Biochemist: The target is a DUF2188 domain-containing protein from Pseudomonadaceae, and the binder is a nanobody. Residues are numbered sequentially along each chain as shown.
Target sequence: MDKYHVNPTPMGWELTDQQSQETVLRTLTKDEMFTGLDSLMEGKTASVEVYDRHGTLEEERPYPGSSHPVSTR
Starting nanobody sequence: QVQLVETGGGLVQAGGSLRLSCAASGRSISTYIMAWFRQAPGTEREFVALIIPGGGTIYADSVKGRFVISRDNDKNMAYLQMNSLKSEDTAIYYCGAAKTVWYSGRIFESAYAYWGQGTQVTVSS

The predicted pose of the binder on its target:
């Protein structure tokens, strides 16, 4: 399962691939980050962990977006 | 250090389809965000679609549902399948590669360090 982190930065927000440690996407606002993220993860299986400005895990967003992500394959 | 070459352009009727190919050399594209941009005469280069190394995609609103970007890292290729073509899609299409991009309602060409020479797509009515 692909894993990503969303972190705030001084300039906005960044999305980082946890396997490669590369920053994939940068935005100025959190709303733009989630809009871009939802597009990027459409139809994919991934886990995105969102951090607040204190470095605390604020939210985990599974993709597909479900409280019980279940693979029947 | 990455060279990109676009192929697959041509003349096609409205409603038709074309598949563009972007062949990369010099380095593997496996860690690059590949994108297609296009430019019609008298306009600035416009974002079309991108695909990240993990396979996620972003499309411009004008092409979403009609175009499909894909990649084949083993062949060092990116592709743009263009369906339901309209005269408004007439442009030179450019393949680009970047390590990271900014998203602020659109994707800016300035994020891309490597570009191909472009391939002409002409859609006739």
């Amino acid at each position: 399962m692909d894993k990503y982190h969303v972190n705030p930065t001084p300039m906005g927000w960044e999305l980082t691939d946890q396997q490669s440690q590369e920053t994939v996407l940068r935005t100025l606002t959190k709303d733009e980050m989630f809009t871009g993220l939802d597009s990027l993860m459409e139809g994919k299986t991934a886990s995105v962990e969102v951090y607040d400005r204190h470095g605390t895990l604020e939210e985990e967003r599974p993709y597909p977006g479900s409280s019980h992500p279940v693979s029947t394959r | 250090q990455v060279q990109l070459v676009e192929t697959g352009g041509g003349l096609v009727q409205a409603g038709g389809s074309l598949r563009l190919s972007c062949a990369a050399s010099g380095r593997s594209i496996s860690t690059y965000i590949m994108a297609w941009f296009r430019q019609a005469p008298g306009t600035e280069r416009e974002f079309v679609a991108l695909i990240i190394p993990g396979g996620g995609t972003i499309y411009a609103d004008s092409v979403k549902g009609r175009f499909v970007i894909s990649r084949d890292n083993d062949k060092n290729m990116a592709y743009l399948q263009m369906n339901s073509l309209k005269s408004e899609d007439t442009a030179i299409y450019y393949c680009g590669a970047a390590k990271t991009v900014w998203y602020s309602g659109r994707i800016f060409e300035s994020a891309y360090a490597y570009w191909g020479q472009g391939t002409q797509v002409t859609v006739s009515s």
Every structure and every change in binding discussed here comes from computation, and none has been confirmed by measurement. First mutation: G54I, in CDR2. What is its effect on binding to the target?

Structural biologist: Negative, by prediction, and plainly so. In the parent sequence, G54 only brushes the target's D2, Y4 and K44. For I54 the model settles on no reliable placement, so its new contacts can't be read. One inference is that a bulky, greasy side chain suits this spot poorly, since those three neighbors are all polar or charged. The parent sequence stays as it was.

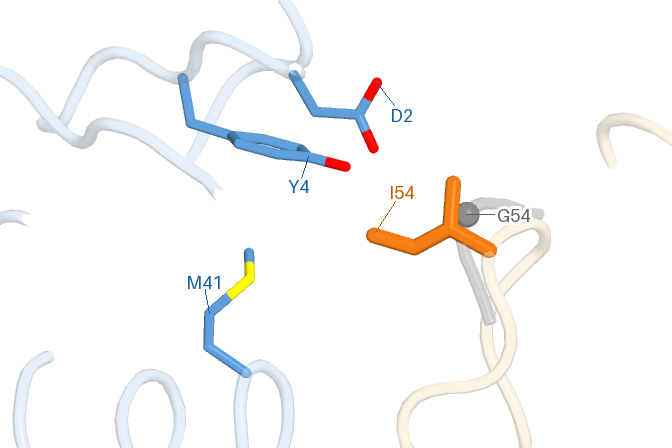
Close-up of G54I, with the old side chain in gray, the new one in orange and the target's D2, Y4 and M41 in blue. These views use one predicted model apiece and draw its polar contacts as dashes; the text counts only contacts that most of the models share.

Biochemist: Now CDR3, and Y103T on that same parent. Does it bring about stronger binding?

Structural biologist: No, the predicted binding weakens, and by a large margin. Y103 lies against the target's L25, T27, E32, T35 and G36, and its backbone pairs with the backbone of R26. The mutant has no trustworthy pose. Threonine is smaller and more polar than tyrosine, so it probably offers much less surface to cover that patch. Y103 is kept.

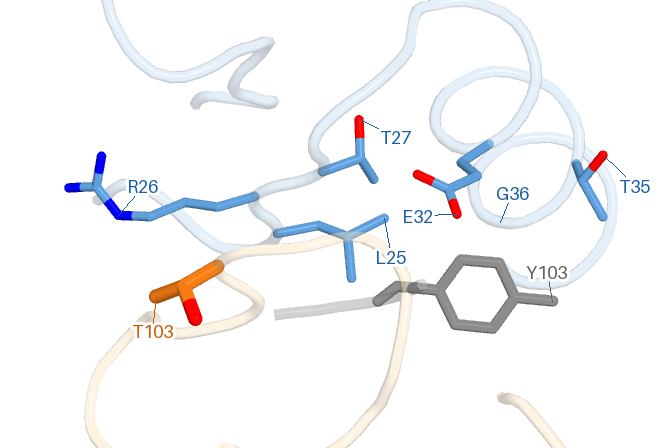
Close-up of Y103T, the variant laid onto the earlier design's pose, with the target's L25, R26, T27, E32, T35 and G36.

Biochemist: What about a greasy replacement there, together with a change nearby: T100Q/Y103L? Does this double mutant leave binding unchanged?

Structural biologist: No, binding is predicted to go down, though less drastically than with Y103T. The T100 side chain hydrogen-bonds to the backbone of the target's T23, and Y103 makes the contacts I just described. The model can't place either new residue with confidence. Glutamine is longer than threonine, so it may not keep the T23 bond, but with two mutations at once the blame can't be assigned. Neither is carried forward.

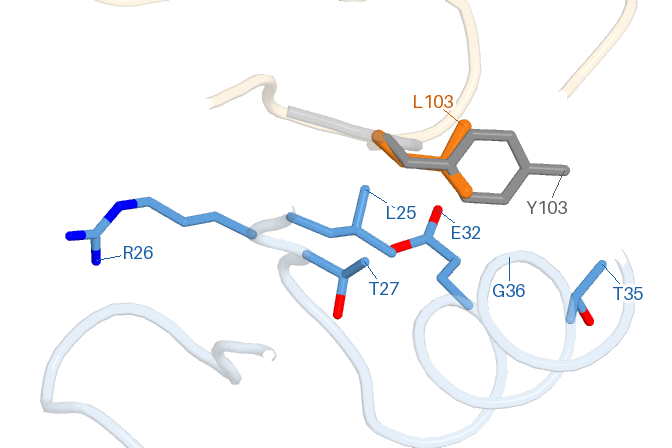
Close-up of Y103L from the double mutant, with the target's L25, R26, T27, E32, T35 and G36.

Biochemist: Next, I33M in CDR1 with V101I in CDR3. If both were made, would binding to the target suffer?

Structural biologist: Yes, it would be expected to suffer, by a plain margin. I33 rests on the target's V24, and V101 exchanges backbone hydrogen bonds with V24 and R26. Neither replacement gets a dependable pose. Both new side chains are still hydrophobic, so lost greasiness is an unlikely cause; a poorer fit of shape is a reasonable guess. The pair is dropped, with no way to tell which mutation did the harm.

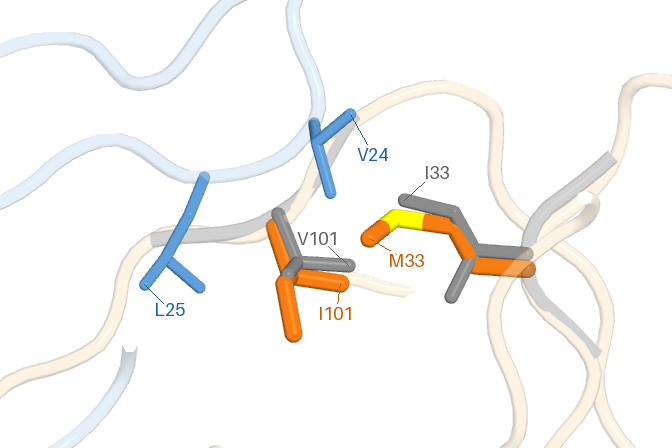
Close-up of V101I and I33M, with the target's V24 and L25.

Biochemist: Back to CDR2. True or false: I58L makes the nanobody a weaker binder of the target.

Structural biologist: False; its predicted binding barely shifts. I58 sits on the target's L40, a helix residue, and L58 does the same while also touching S39. The two side chains are equally large and equally greasy, which probably explains why the swap is tolerated. With nothing gained, the parent sequence keeps I58.

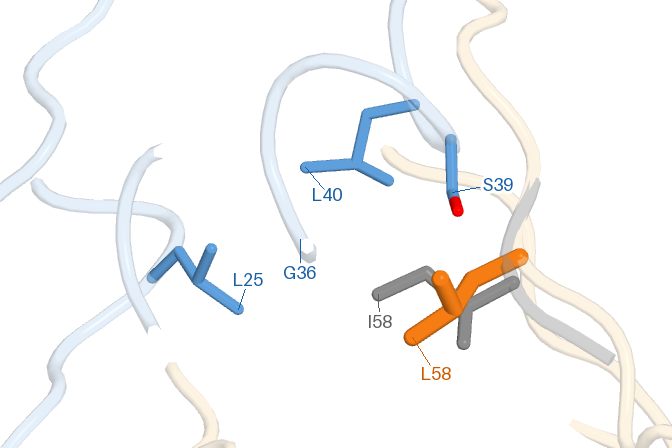
Close-up of I58L, with the target's L25, G36, S39 and L40.

Biochemist: Y112F, toward the end of CDR3, removes just a hydroxyl. What is the effect on binding?

Structural biologist: Positive, according to the prediction, and clearly so. Yet neither Y112 nor F112 has a lasting contact with the target. What changes is elsewhere: S104 now hydrogen-bonds to the target's E32. The effect may therefore be indirect, through the way CDR3 settles, but the contacts don't prove it. F112 is carried forward into a new parent sequence.

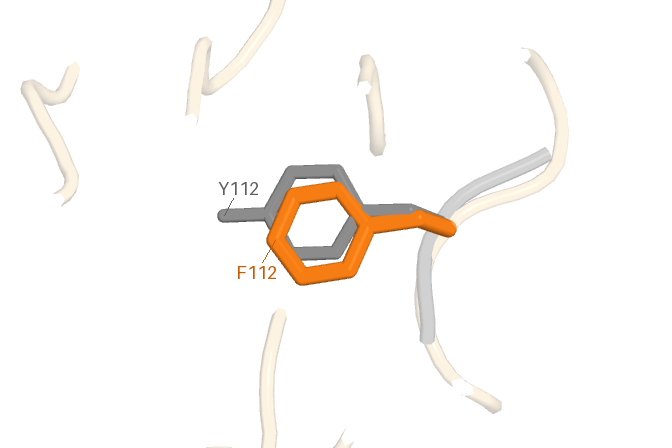
Close-up of Y112F, where no target residue is close enough to be drawn.

Biochemist: On that new parent, does I52V, in CDR2, bring about stronger binding?

Structural biologist: No, binding is predicted to weaken, by a plain margin. I52 packs against L40 in this parent, and V52 touches both V24 and L40, so the contact list actually grows. It doesn't explain the loss. Valine is smaller than isoleucine, so it may simply fill the greasy spot less well. I52 stays.

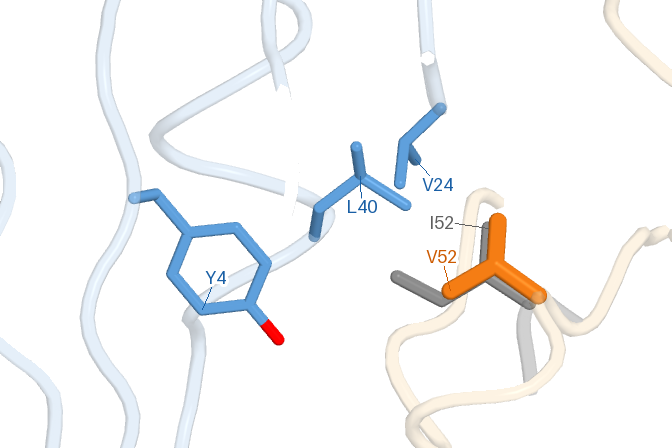
Close-up of I52V, with the target's Y4, V24 and L40.

Biochemist: Then a much larger side chain at that position, plus a charged one in CDR3: I52W/Y103R. Does that leave binding unchanged?

Structural biologist: No, predicted binding goes down, and steeply. I52 was lying on L40, and Y103 was covering L25, T27, E32, T35 and G36 while its backbone paired with R26. Neither new side chain can be placed reliably. R103 puts a positive charge near the target's own R26, which may repel it, though the tryptophan could be equally at fault. Both mutations are discarded.

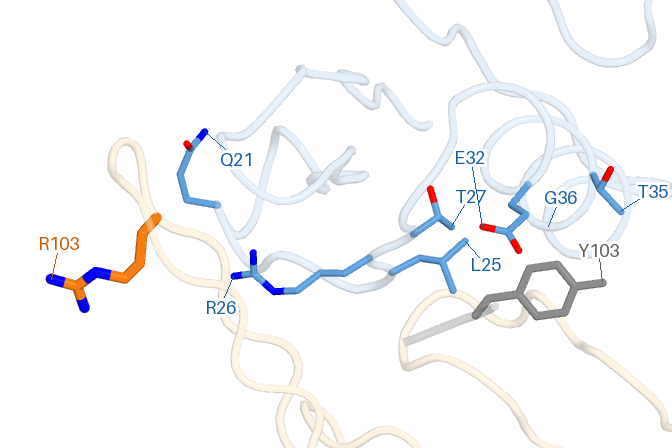
Close-up of Y103R, the variant laid onto the earlier design's pose, with the target's Q21, L25, R26, T27, E32, T35 and G36.

Biochemist: S104 has that hydrogen bond to E32. Suppose it becomes histidine while S110 becomes glutamate: S104H/S110E. Would binding suffer?

Structural biologist: No, binding would be expected to improve, and plainly. H104 keeps a hydrogen bond to E32 and also packs on E32 and L28. T100 gains contacts with T23 and R26, while W102 lets go of L28 and Y103 lets go of L25. E110, like S110, has no steady contact. Histidine is larger than serine and can carry positive charge, which plausibly suits the acidic E32. Still, the mutations came together, so E110 may have a share. Both join the parent sequence.

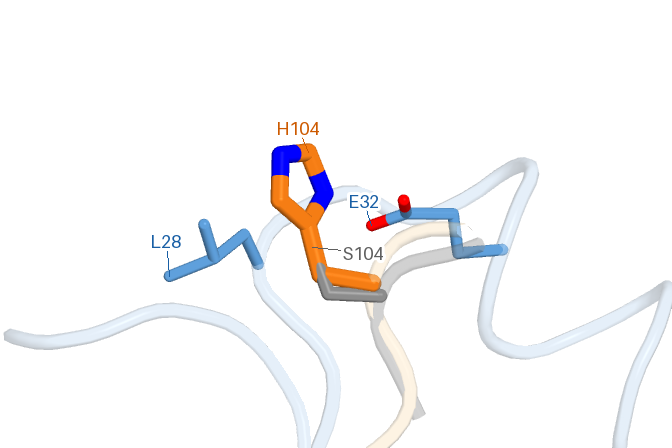
Close-up of S104H, with the target's L28 and E32.

Biochemist: Now T57L in CDR2 with V101Y in CDR3. True or false: the double mutant is a weaker binder of the target.

Structural biologist: True, it is predicted to become much weaker. In the parent, the T57 backbone hydrogen-bonds to S39, and the V101 backbone pairs with V24 and R26. No confident placement emerges for L57 or Y101. Both replacements are bulkier, so crowding that disturbs these backbone bonds is one possibility, but the pair can't be separated. T57 and V101 remain.

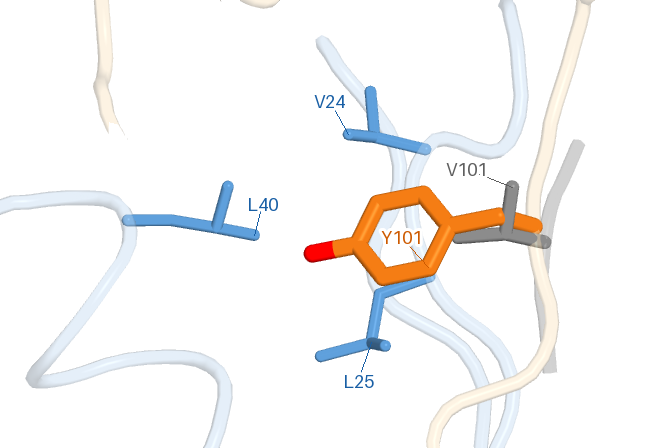
Close-up of V101Y, with the target's V24, L25 and L40.

Biochemist: G56 is another CDR2 glycine. What does G56Q do to binding?

Structural biologist: Negative, in the model's estimate, and strongly so. G56 makes only light contact with the target's L40 and K44, and Q56 has no reliable pose. Since glycine has no side chain, the likeliest reading is that there is little room here for a long one. G56 is retained.

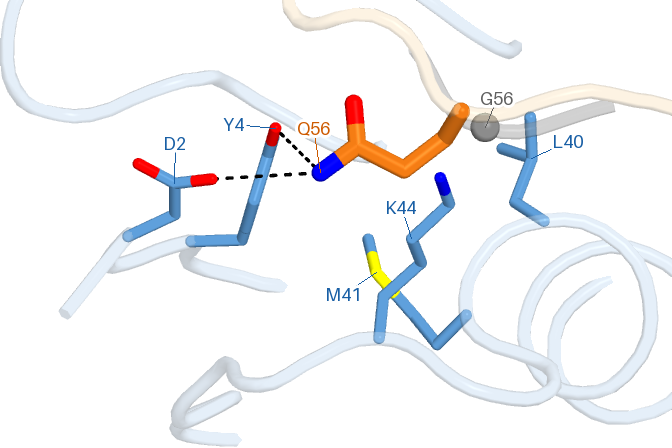
Close-up of G56Q, with the target's D2, Y4, L40, M41 and K44.

Biochemist: Y103 again, this time losing only its hydroxyl. Does Y103F bring about stronger binding than the parent sequence?

Structural biologist: No; predicted binding matches the parent's. F103 keeps everything Y103 has here: the backbone pairing with R26 and the packing on T27, E32 and T35. That suggests the hydroxyl contributes little. Y103 stays for now.

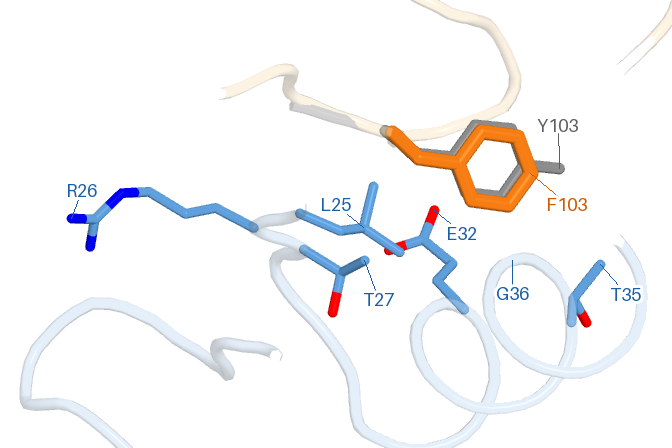
Close-up of Y103F, with the target's L25, R26, T27, E32, T35 and G36.

Biochemist: And a larger aromatic, Y103W? Does it leave binding unchanged?

Structural biologist: Yes, essentially unchanged, as predicted. The contacts do rearrange. W103 pairs through its backbone with L28 as well as R26, and packs on T35 and G36 instead of T27, E32 and T35. Elsewhere, I52 picks up V24 and V101 picks up L25. These extra contacts bring no predicted benefit, and the parent sequence is kept.

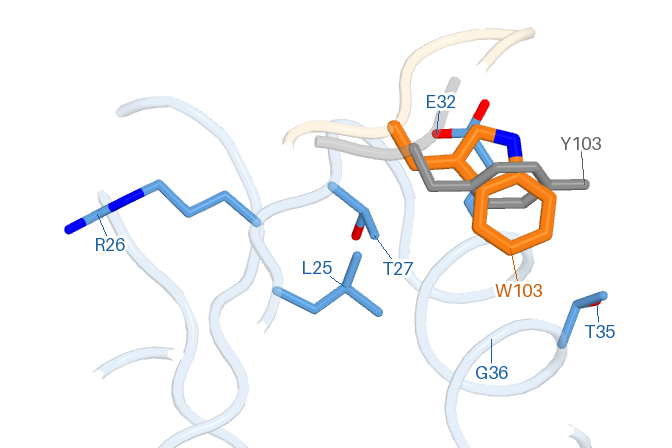
Close-up of Y103W, with the target's L25, R26, T27, E32, T35 and G36.

Biochemist: Leucine appeared at this position earlier, alongside T100Q. If Y103L were made alone on the current parent, would binding suffer?

Structural biologist: No, binding would be predicted to improve, by a plain margin. L103 keeps the backbone pairing with R26 but loses the side-chain packing on T27, E32 and T35, so the contacts don't account for the gain. The earlier double mutant's loss may have come from T100Q, or from a parent that still lacked H104, E110 and F112. L103 is carried forward.

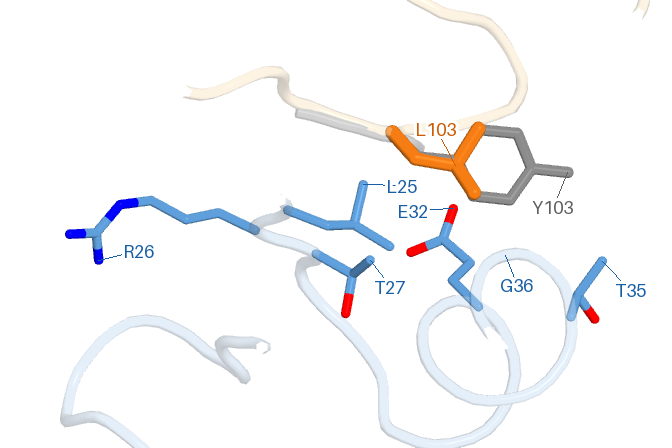
Close-up of Y103L made alone, with the target's L25, R26, T27, E32, T35 and G36.

Biochemist: With L103 in the parent, consider two small changes, I33V in CDR1 and G56A in CDR2. True or false: together they weaken binding.

Structural biologist: True, and the predicted drop is large. I33 packs on V24, and G56 skims L40 and K44; the model gives no settled pose for V33 or A56. G56Q alone was also costly, so A56 is a natural suspect, but I33V hasn't been tested by itself. Neither mutation is kept.

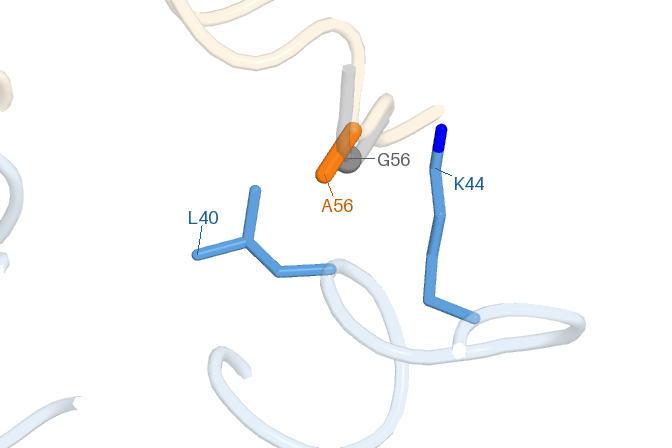
Close-up of G56A, with the target's L40 and K44.

Biochemist: V101I returns, now with H104G. What is the effect of V101I/H104G?

Structural biologist: Negative, by prediction, at a plain size. I101 retains the backbone bonds with V24 and R26 and adds packing on L25. H104, which packs on T27 and L28 in this parent, gives way to a glycine that just grazes E32. The lost histidine side chain looks the likelier cause, though the pair doesn't isolate it. V101 and H104 stay.

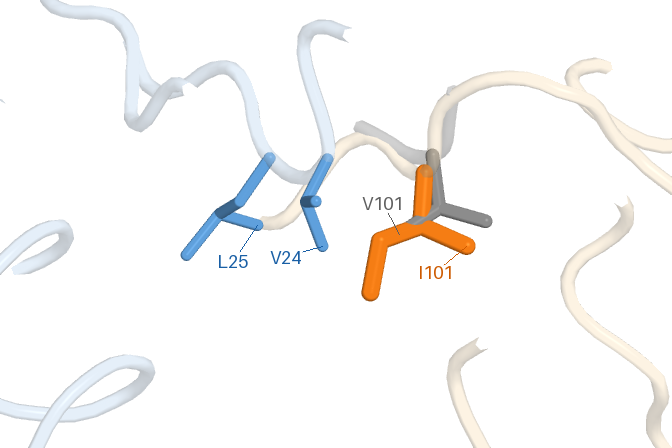
Close-up of V101I, with the target's V24 and L25.

Biochemist: One more at G56, with a small polar side chain. Does G56S bring about stronger binding?

Structural biologist: No, binding is predicted to weaken greatly, even though new contacts appear. The S56 side chain hydrogen-bonds to the backbone of L40 and packs on it, and I58 also touches S39. However, the backbone hydrogen bond from G54 to K44 disappears. That loss may be part of the cost, but it hardly seems enough to explain so large a drop. G56 is kept.

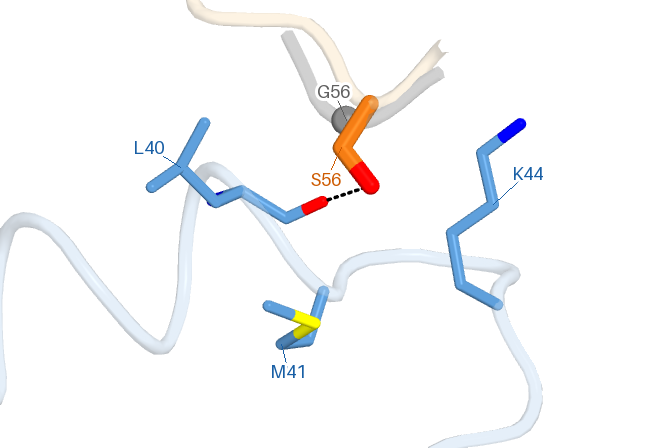
Close-up of G56S, with the target's L40, M41 and K44.

Biochemist: Finally for CDR2, G55F together with I58L. Does this pair leave binding unchanged?

Structural biologist: No, binding goes down in the prediction, plainly. G55 lies at the edge of K44, and F55 does no better despite its size. L58 holds on to L40 just as I58 does. Because I58L was neutral alone in the starting nanobody, suspicion falls on the exposed, greasy F55, but the parent has changed since then. Both mutations are left out.

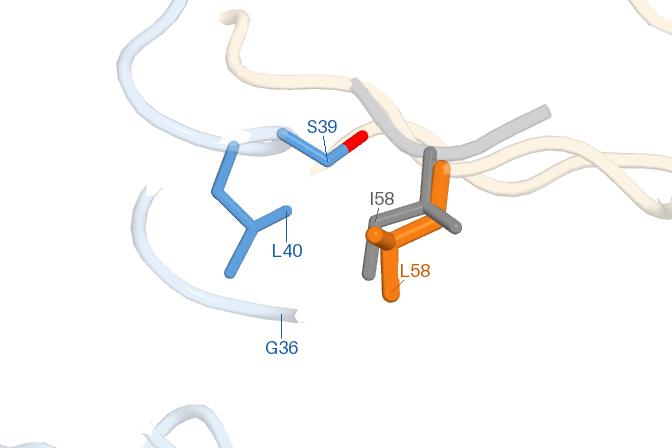
Close-up of I58L from the double mutant, with the target's G36, S39 and L40.

Biochemist: So which sequence is the overall best?

Structural biologist: The parent that carries Y103L, S104H, S110E and Y112F. Its binding is predicted to be far stronger than that of the starting nanobody.
Final nanobody sequence: QVQLVETGGGLVQAGGSLRLSCAASGRSISTYIMAWFRQAPGTEREFVALIIPGGGTIYADSVKGRFVISRDNDKNMAYLQMNSLKSEDTAIYYCGAAKTVWLHGRIFEEAFAYWGQGTQVTVSS

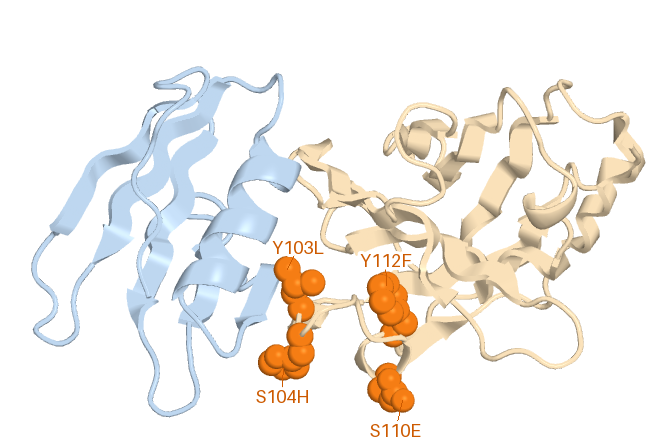
The whole final complex, with the target in pale blue, the nanobody in pale orange and the side chains that differ from the start as orange spheres.

Biochemist: What does this target want from a binder, then?

Structural biologist: The predictions favor a greasy CDR1 and CDR2 surface against the target's V24 and L40. I33 and I52 supply it, along with I58, where leucine also passes when tested alone. At 52, even the trim to valine costs binding. I33 was changed only in pairs, so its own weight is uncertain.

The CDR2 glycines are best left alone. All three replacements at G56 go with large predicted losses, although alanine came with I33V. G54I is unfavorable by itself, and G55F is suspect. T57 offers a backbone bond to S39, but its side chain was tested only alongside V101Y.

In CDR3, the favored features are a T100 side chain that can bond to the backbone of T23, and a V101 backbone paired with V24 and R26. Changes at both positions were always made in company, so the case for those exact residues is tentative. Position 103 favors a hydrophobic side chain: leucine is best in the later parent, tyrosine, phenylalanine and tryptophan are about equal in the one before it, and threonine does badly. Arginine does too, though only alongside I52W. Histidine at 104 looks well suited to the surface around T27, L28 and E32, with the reservation that it arrived with S110E. Y112F helps without touching the target, a reminder that contacts alone don't explain every predicted gain.